The target is ATP synthase subunit delta from Lawsonia intracellularis: MIGDIIAQRYAQALFDLGKEQSLHEVELYDTALSQIEELLMTSNELTYFLHAPIFTIYEKQGVLLKLLELIDAAQPIKNFCLLLAEKERLPLLTQIINSFKVLLDNAKNIVHGQLITAITLDEKKQSELLISLEKQTNRKLELLFQVNPDILGGIVLHIGDKVFDASLRTQLECIRNTIKKGETNHAY

Our starting binder is a nanobody, numbered sequentially along its chain: QLQLVESGGGLVQAGGSLRLSCTASGSADIMGWFRQGPGKEREFVAVISVSGGRTYYVDSVKGRFTISRDNAKNTLYLQMNSLKSEDTAVYYCAARNFADIGFQYWGKGTRVTVSS

Here is the predicted structure of the unmutated complex.
């Protein structure tokens, strides 16, 4: 709760700063934040160093700056990340990115969602399905593709708070329920 | 503390598919899968940020494995497709919170064997 509010403030501030330059600048910030998150989520050694209390904030900032230089991050991103380290708010990075991506998507008019299929789709089929869904919805979509064999077939699409369930599992449940109601209403 | 129970391991032919499950007794900020092959050190496979849904994979499994989560069931999944003999390992579910120093919670593991 409080962490969400703090994260939203950091994300808004960085978004506004980048937007003063261009939407492209904001996209560069998004890329840099994602690269840093990947390092923090996949490297136990880096996470240990940045979170362990035995290292000073100065030492943590020194390593972080070197990483930011290696990815050629813009100066505002360097300043932002060093501020997060100074305030001991690097653990909020994922929440900050969540808020930042929403701000960026709204500015780009992109709808973010999740698509669940029963089987794995190759990249061609994923692209074809994405294009078809974008045409049907008249929206630019960014979908996370996931596989859940338990839906048996078809798709389940999550966009924001909305769920569009066209799975074979759900269709079979609907048919089963219709047969049960039909069994109790066999009046001609 | 948070308890993690894996299931879904087994024997599968090369090129086949398998889905691993991990049921958690509570929530965590970051969840992932690690594996340990015969005579090898435990290695990172895939991770998901629970709140944001962002996923990251080791290069050797990109395009073949999919990590996902069912928030209602507190269950983490690893869909493994196009399995190869080098995927043979004990697979561990792991979890951490943002403030933790690395992954603090581990399952006992589930064995996956890929035969040629």
């Amino acid at each position: 709760m409080i962490g969400d509010i703090i994260a939203q403030r950091y994300a808004q501030a960085l978004f506004d700063l980048g937007k003063e330059q261009s939407l492209h600048e904001v996209e560069l910030y998004d890329t840099a934040l994602s690269q840093i998150e990947e390092l923090l989520m996949t490297s136990n050694e880096l996470t240990y160093f940045l979170h362990a209390p035995i290292f000073t904030i100065y030492e943590k900032q020194g390593v972080l700056l070197k990483l930011l230089e290696l990815i050629d991050a813009a100066q505002p991103i360097k300043n932002f990340c060093l501020l997060l380290a100074e305030k001991e708010r690097l653990p909020l990075l994922t929440q900050i990115i969540n808020s930042f991506k929403v701000l960026l998507d709204n500015a780009k008019n992109i709808v973010h969602g999740q698509l669940i299929t029963a089987i794995t789709l190759d990249e061609k089929k994923q692209s074809e399905l994405l294009i078809s869904l974008e045409k049907q919805t008249n929206r630019k979509l960014e979908l996370l593709f996931q596989v859940n064999p338990d839906i048996l077939g078809g798709i389940v699409l999550h966009i924001g708070d909305k769920v569009f369930d066209a799975s074979l599992r759900t269709q079979l449940e609907c048919i089963r329920n219709t047969i049960k109601k039909g069994e109790t209403n066999h009046a001609y | 503390q948070l308890q993690l129970v894996e299931s879904g391991g087994g024997l599968v032919q090369a090129g086949g598919s398998l889905r691993l499950s991990c049921t958690a007794s509570g929530s965590a900020d970051i969840m992932g899968w690690f594996r340990q092959g015969p005579g090898k050190e435990r290695e990172f496979v895939a991770v998901i940020s629970v709140s944001g849904g962002r996923t990251y994979y080791v290069d050797s499994v990109k395009g073949r494995f999919t990590i996902s989560r069912d928030n209602a069931k507190n269950t983490l999944y690893l869909q493994m497709n196009s399995l190869k003999s080098e995927d043979t390992a004990v697979y561990y579910c792991a979890a951490r919170n943002f403030a933790d120093i690395g992954f603090q919670y581990w399952g006992k593991g589930t064995r996956v064997t890929v035969s040629s």

Every structure and outcome here comes from computed predictions of the interface, with no affinity measured.

We begin with Y56G. The binder's Y56 hydrogen-bonds to the target's E37 and lies against E37, E38 and M41. Computationally, the binder carrying Y56G binds very unfavorably compared with the start, which we keep. The model cannot place this variant on the target with confidence. Glycine removes both the ring and the hydroxyl, so it probably gives up a packing surface and a polar anchor at once.

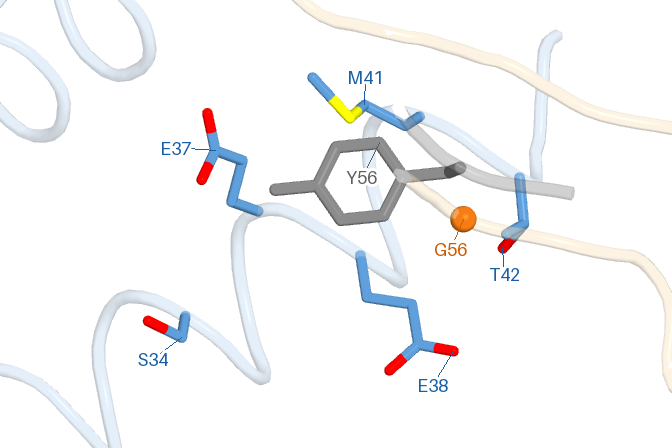
Y56G near target residues E37, E38 and M41, with the old side chain gray, the new one orange and the target's residues blue. The close-ups each come from a single predicted structure, whose polar contacts are dashed; the description keeps to bonds found in a majority of the models.

The next step, Y56N, replaces the same tyrosine over the target's E37, E38 and M41. We assess the variant, and the predicted verdict is strongly detrimental. No reliable binding arrangement emerges. Asparagine can form hydrogen bonds, but it likely lacks the reach and breadth to cover this stretch of helix.

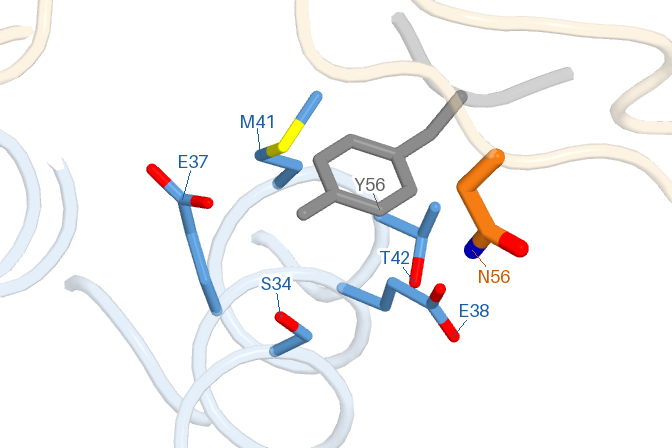
Y56N beside the target's E37, E38 and M41.

Now take A99Y, where the binder's alanine only grazes the target's H51 and P91. In predicted standing, this substitution outperforms the best design so far, and we carry it forward. The new tyrosine rests against the target's P91 and L92, plausibly covering nonpolar surface that a methyl group leaves exposed.

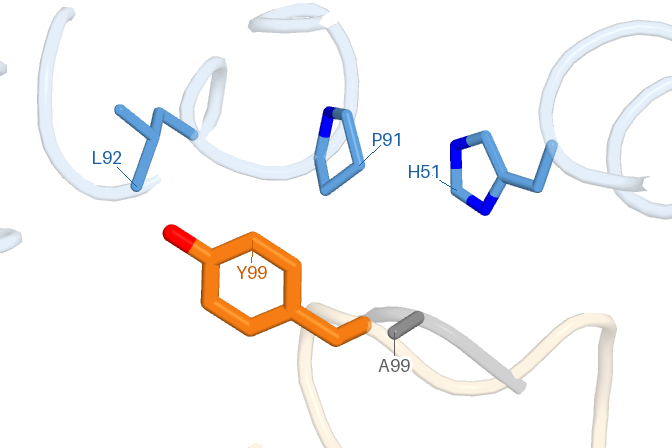
A99Y with the target's H51, P91 and L92.

The binder's F103 makes a backbone hydrogen bond to the target's N44. We try F103W; binding drops, per the model, so phenylalanine stays. Tryptophan keeps that bond and adds packing against N44, while the binder's R96 engages the target's T47. However, binder Y99 leaves target L92, and binder D100 loses its backbone hydrogen bond to target H51. The larger ring may shift the loop at a net cost.

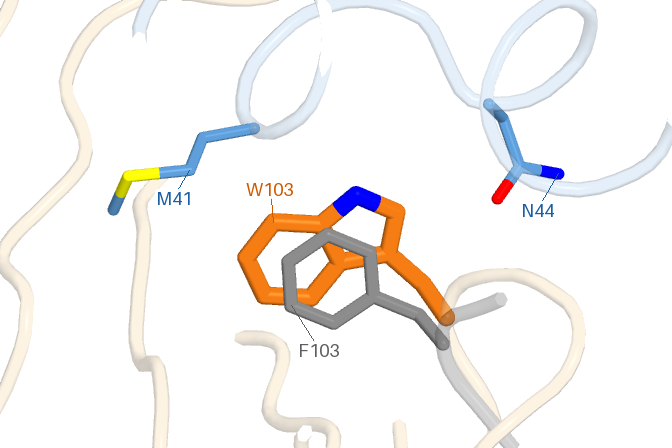
F103W near the target's M41 and N44.

With R96Y, we change an arginine that lightly brushes the target's L40, M41, T47 and H51. The binder carrying it is computed to bind far less favorably than the best design so far, and its position on the target becomes uncertain. Such faint contacts do not explain the penalty. Perhaps a rigid ring cannot fit where a flexible chain does.

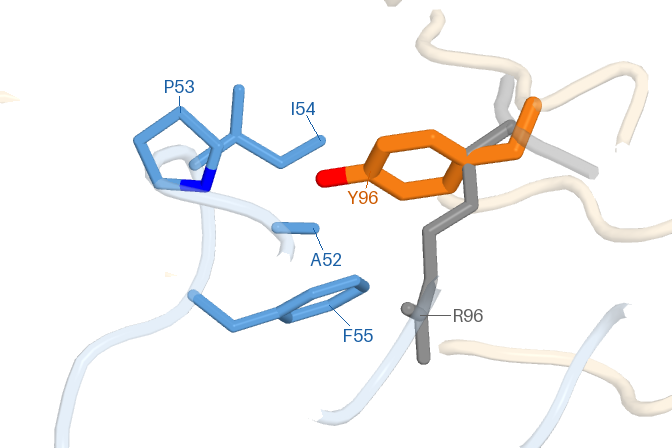
R96Y, with the old binder overlaid on the new pose, near the target's A52, P53, I54 and F55.

R54N replaces an arginine that forms a salt bridge with the target's E37, hydrogen-bonds to N98 and the backbone of T94, and leans on I97 and K101. On evaluation, the computed verdict is severely detrimental, and arginine remains. The prediction offers no trustworthy complex. Short, neutral asparagine presumably can neither pair with the glutamate's charge nor span these two parts of the target.

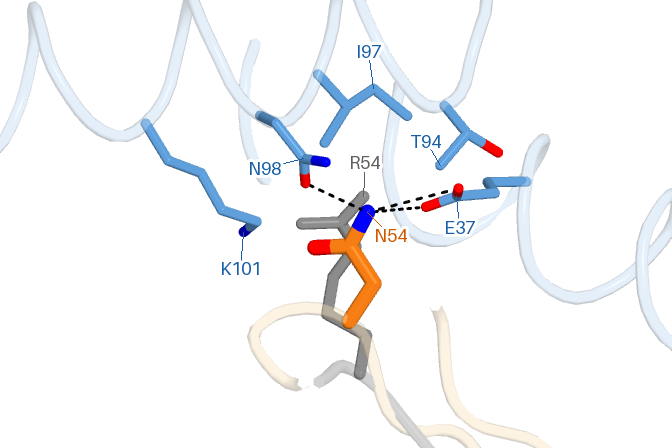
R54N among the target's E37, T94, I97, N98 and K101.

Y99M exchanges the ring lying on the target's P91 and L92 for a flexible, sulfur-containing chain. Set against the best design so far, it underperforms in the prediction. Methionine reaches only P91, and the backbone hydrogen bonds from the binder's D100 and F103 disappear. New hydrogen bonds from its R19, R69 and R96 suggest that the nanobody has shifted, apparently without making up the loss.

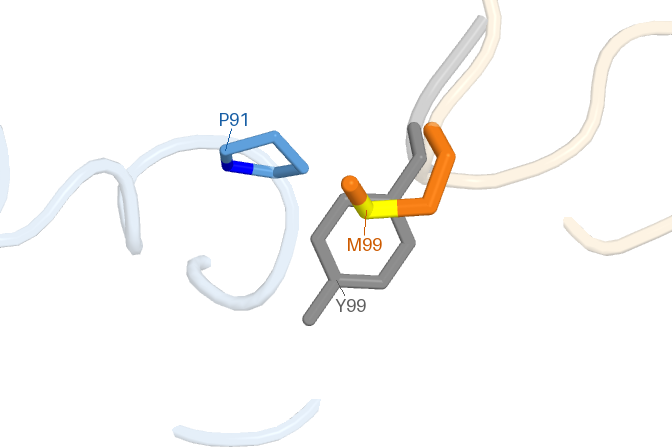
Y99M by the target's P91, with the old binder superimposed on the new pose.

The binder's S49 sits against the target's M41. We try S49P, and modelled binding falls steeply, so we set it aside. There is no dependable pose to inspect. Proline restricts the backbone and removes its amide hydrogen, which could distort the segment leading to the binder's R54 and Y56.

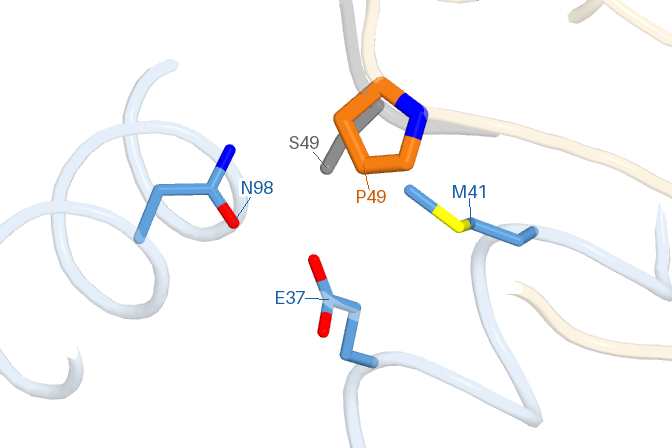
S49P near the target's E37, M41 and N98, with the old binder laid over the new pose.

Y56K puts a positive charge in place of the tyrosine that contacts the target's E37, E38 and M41. Computationally, this binder compares very poorly with the best design so far and finds no convincing fit. Lysine might seem a natural partner for two glutamates. Taken with glycine and asparagine, though, it suggests that this patch needs tyrosine's combination of a broad ring and a hydrogen-bonding tip.

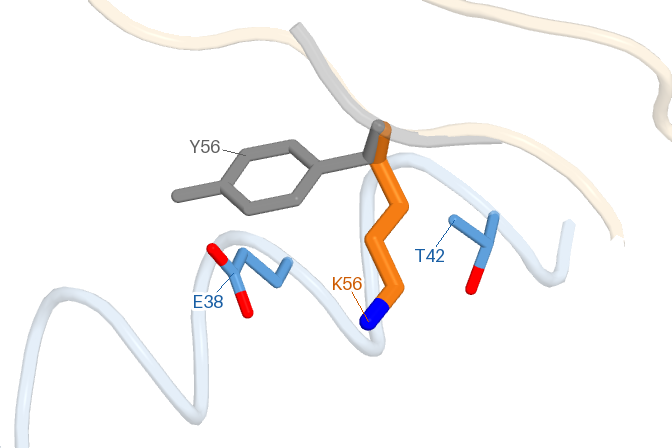
Y56K with the target's E38 and T42, the old binder overlaid on the new pose.

We turn to F98I, at a phenylalanine resting on the target's T94 and Q95. The model's verdict on this variant is heavily detrimental, so it is dropped. Its bound geometry cannot be settled. Isoleucine is also hydrophobic, but it branches close to the backbone and probably cannot reproduce a flat aromatic face against the helix.

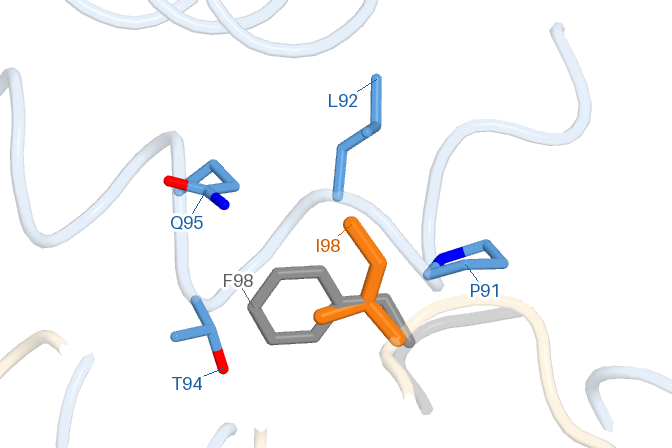
F98I beside the target's P91, L92, T94 and Q95.

F98Y adds a hydroxyl to that same ring on the target's T94 and Q95. Its computed standing is above the best design so far, so Y98 joins Y99 in the binder. The ring keeps its partners, and the binder's R54 gains packing against the target's E37. The hydroxyl shows no hydrogen bond to the target; it may simply suit these polar surroundings.

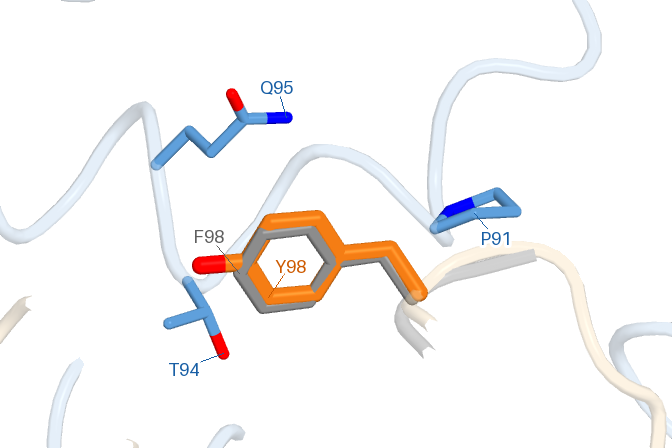
F98Y with the target's P91, T94 and Q95.

In this background, the binder's F103 only skims the target's N44. We try F103W again; binding dips slightly, per the model, and we keep phenylalanine. Tryptophan packs against N44 and makes a backbone hydrogen bond to it, while binder R54 loses its packing on target E37. Once more, a local gain seems to be paid for elsewhere.

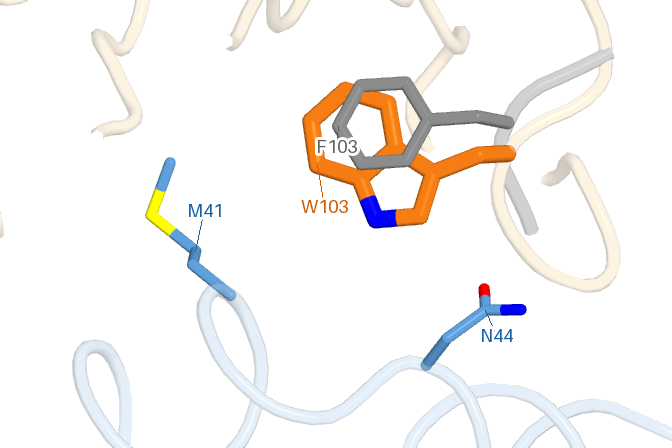
F103W alongside the target's M41 and N44.

Y99F removes the hydroxyl from the tyrosine covering the target's P91 and L92. The resulting binder is predicted to bind much less favorably than the best design so far. The ring still touches both residues, and binder Y56 even gains a hydrogen bond to the backbone of target S34. Meanwhile, binder D100 loses its bond to target H51, and binder R54 its packing on target E37. These modest changes do not readily explain so large a fall.

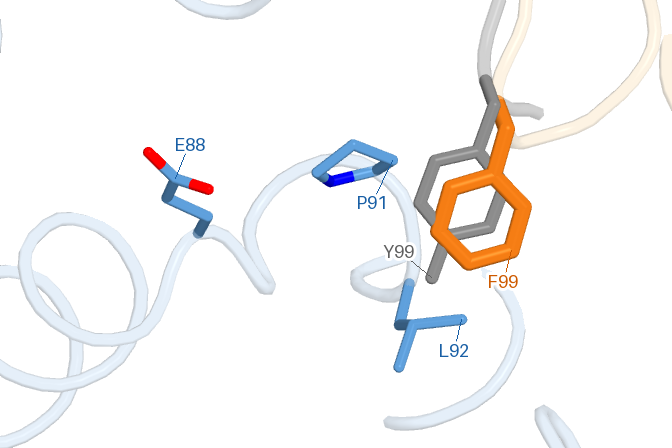
Y99F near the target's E88, P91 and L92.

Next comes S49I, at a serine now in only glancing contact with the target's M41 and T94. We assess it, the predicted verdict is beneficial, and I49 is carried forward. Isoleucine nestles against the target's E37, M41 and T94, and binder K62 gains a salt bridge to target E38. The binder gives up S51's hydrogen bond to target N98, along with R54's packing on target E37 and its bond to the T94 backbone. Filling the space beside M41, without proline's backbone constraint, likely outweighs those losses.

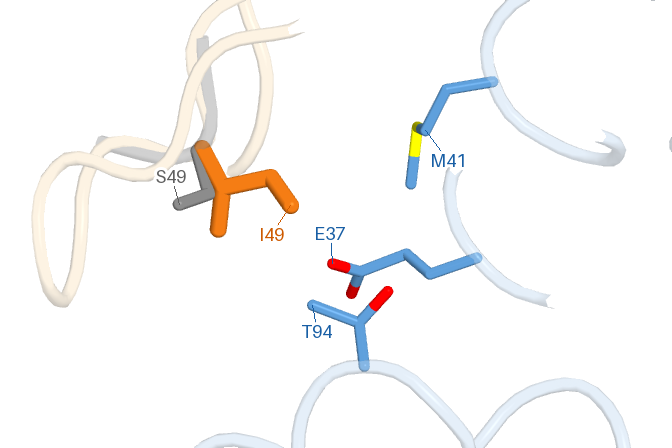
S49I among the target's E37, M41 and T94, with the old binder superimposed on the new pose.

Y99S trades the ring on the target's P91 and L92 for a small polar side chain. In predicted standing, it roughly matches the best design so far, which keeps Y99. Serine makes no consistent target contact, and binder D100 loses its bond to target H51, but binder R54 regains its lost contacts with target E37 and T94. With I49 present, the binder may depend less on position 99. Serine also shares a hydroxyl with tyrosine that methionine and phenylalanine lack, but the changed background keeps us from separating these explanations.

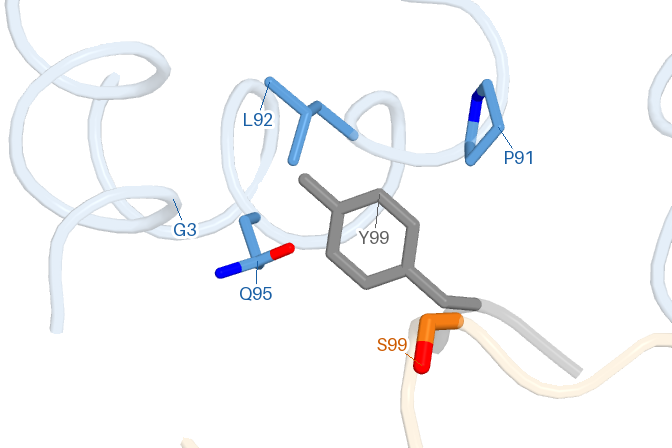
Y99S with the target's G3, P91, L92 and Q95.

The binder's R54 currently pairs with the target's E37, hydrogen-bonds to N98 and lies along I97 and K101. We try R54L; expected binding plunges, and arginine stays. The model no longer settles on a complex. Leucine offers nonpolar surface but no charge or hydrogen-bonding group. Together with asparagine, it suggests that the position needs both length and a charged tip.

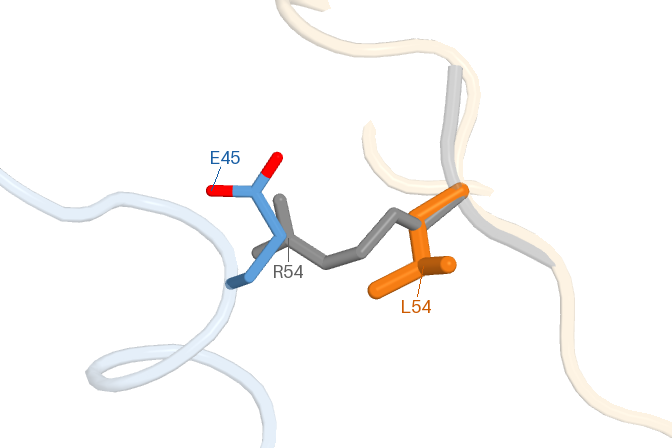
R54L near the target's E45, with the old binder laid over the new pose.

F103L changes the phenylalanine that just brushes the target's N44. By computation, this binder fares far worse than the best design so far, and it cannot be placed reliably. Direct contacts do not account for that. Since tryptophan is also disfavored, though less so, an aromatic ring of phenylalanine's size may support the binder's own loop.

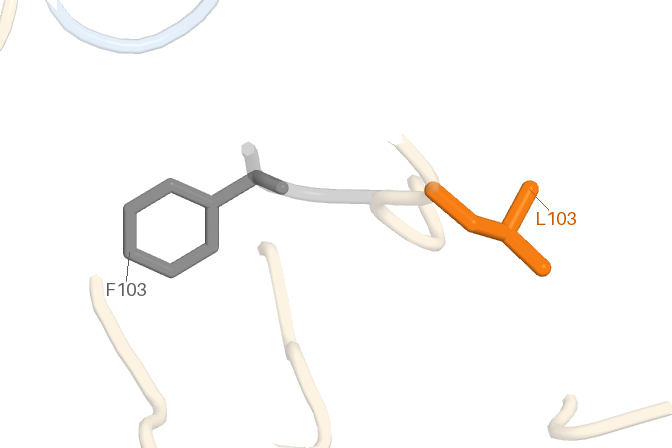
F103L, with the old binder overlaid on the new pose and no target residue close enough to draw.

Y98F takes the hydroxyl off the ring against the target's T94 and Q95. The computed verdict is slightly detrimental, so we retain tyrosine. Phenylalanine keeps both contacts, while binder S51 gains a backbone hydrogen bond to target N98, and binder R19 reaches target N148 and D150. The extra contacts bring no net benefit, and the direction agrees with the earlier preference for tyrosine here.

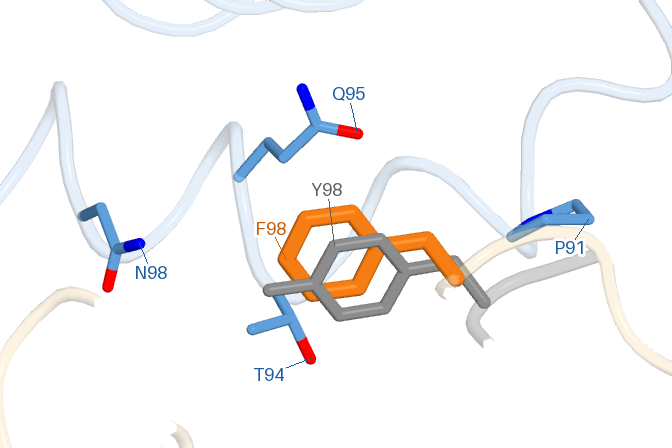
Y98F beside the target's P91, T94, Q95 and N98.

D100Y replaces an aspartate whose backbone hydrogen-bonds to the target's H51. Its predicted standing is about level with the best design so far, and D100 stays. The tyrosine finds no lasting target contact, and binder Y99 lifts off target P91 and L92, while binder R54 recovers its packing on target E37 and its bond to the T94 backbone. As with Y99S, gains around that arginine may offset a looser loop.

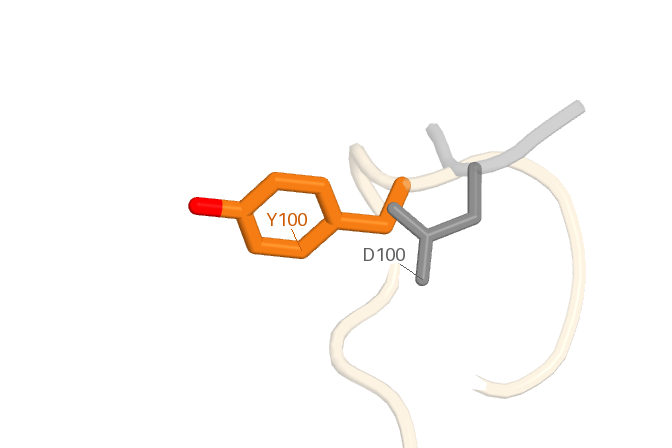
D100Y, with no target residue near enough to be shown.

The best design overall carries S49I, F98Y and A99Y. It ranks far above the start in the predictions, and its interface is modelled with moderate confidence. Its sequence is: QLQLVESGGGLVQAGGSLRLSCTASGSADIMGWFRQGPGKEREFVAVIIVSGGRTYYVDSVKGRFTISRDNAKNTLYLQMNSLKSEDTAVYYCAARNYYDIGFQYWGKGTRVTVSS

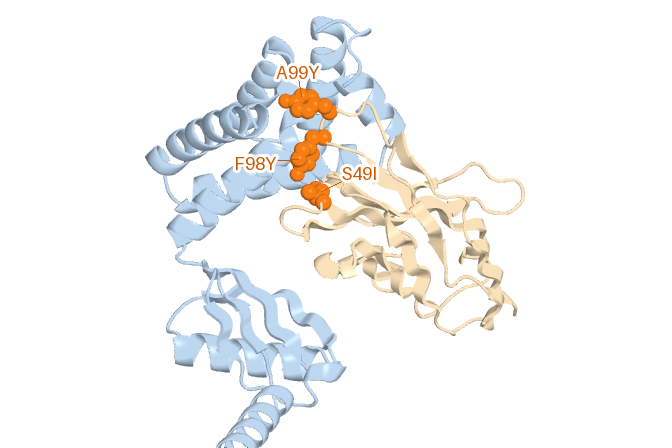
The whole final complex, with the target pale blue, the binder pale orange and the side chains changed by S49I, F98Y and A99Y as orange spheres.

So what does this target want from a binder? The predictions favor nonpolar cover around its M41, supplied by the binder's I30, V47, I49 and Y56, with binder F44 on the neighboring target T42. Beside that patch, they favor specific partners for the target's E37 and E38: a long, positive arginine at binder position 54 and a tyrosine at 56, accompanied by a salt bridge from K62.

In the binder's loop, they favor an aromatic ring at 98, preferably tyrosine, against the target's T94 and Q95. Tyrosine at 99 covers the target's P91 and L92, although serine does about as well in the I49 background. Position 100 accepts tyrosine as well as aspartate, and binder I101 rests on target Y48.

The predictions argue against shortening the binder's R54, removing the rings at 56 or 98, and placing proline at 49 or phenylalanine or methionine at 99. They also favor keeping its R96 and F103, because a side chain that hardly meets the target can still be costly to replace.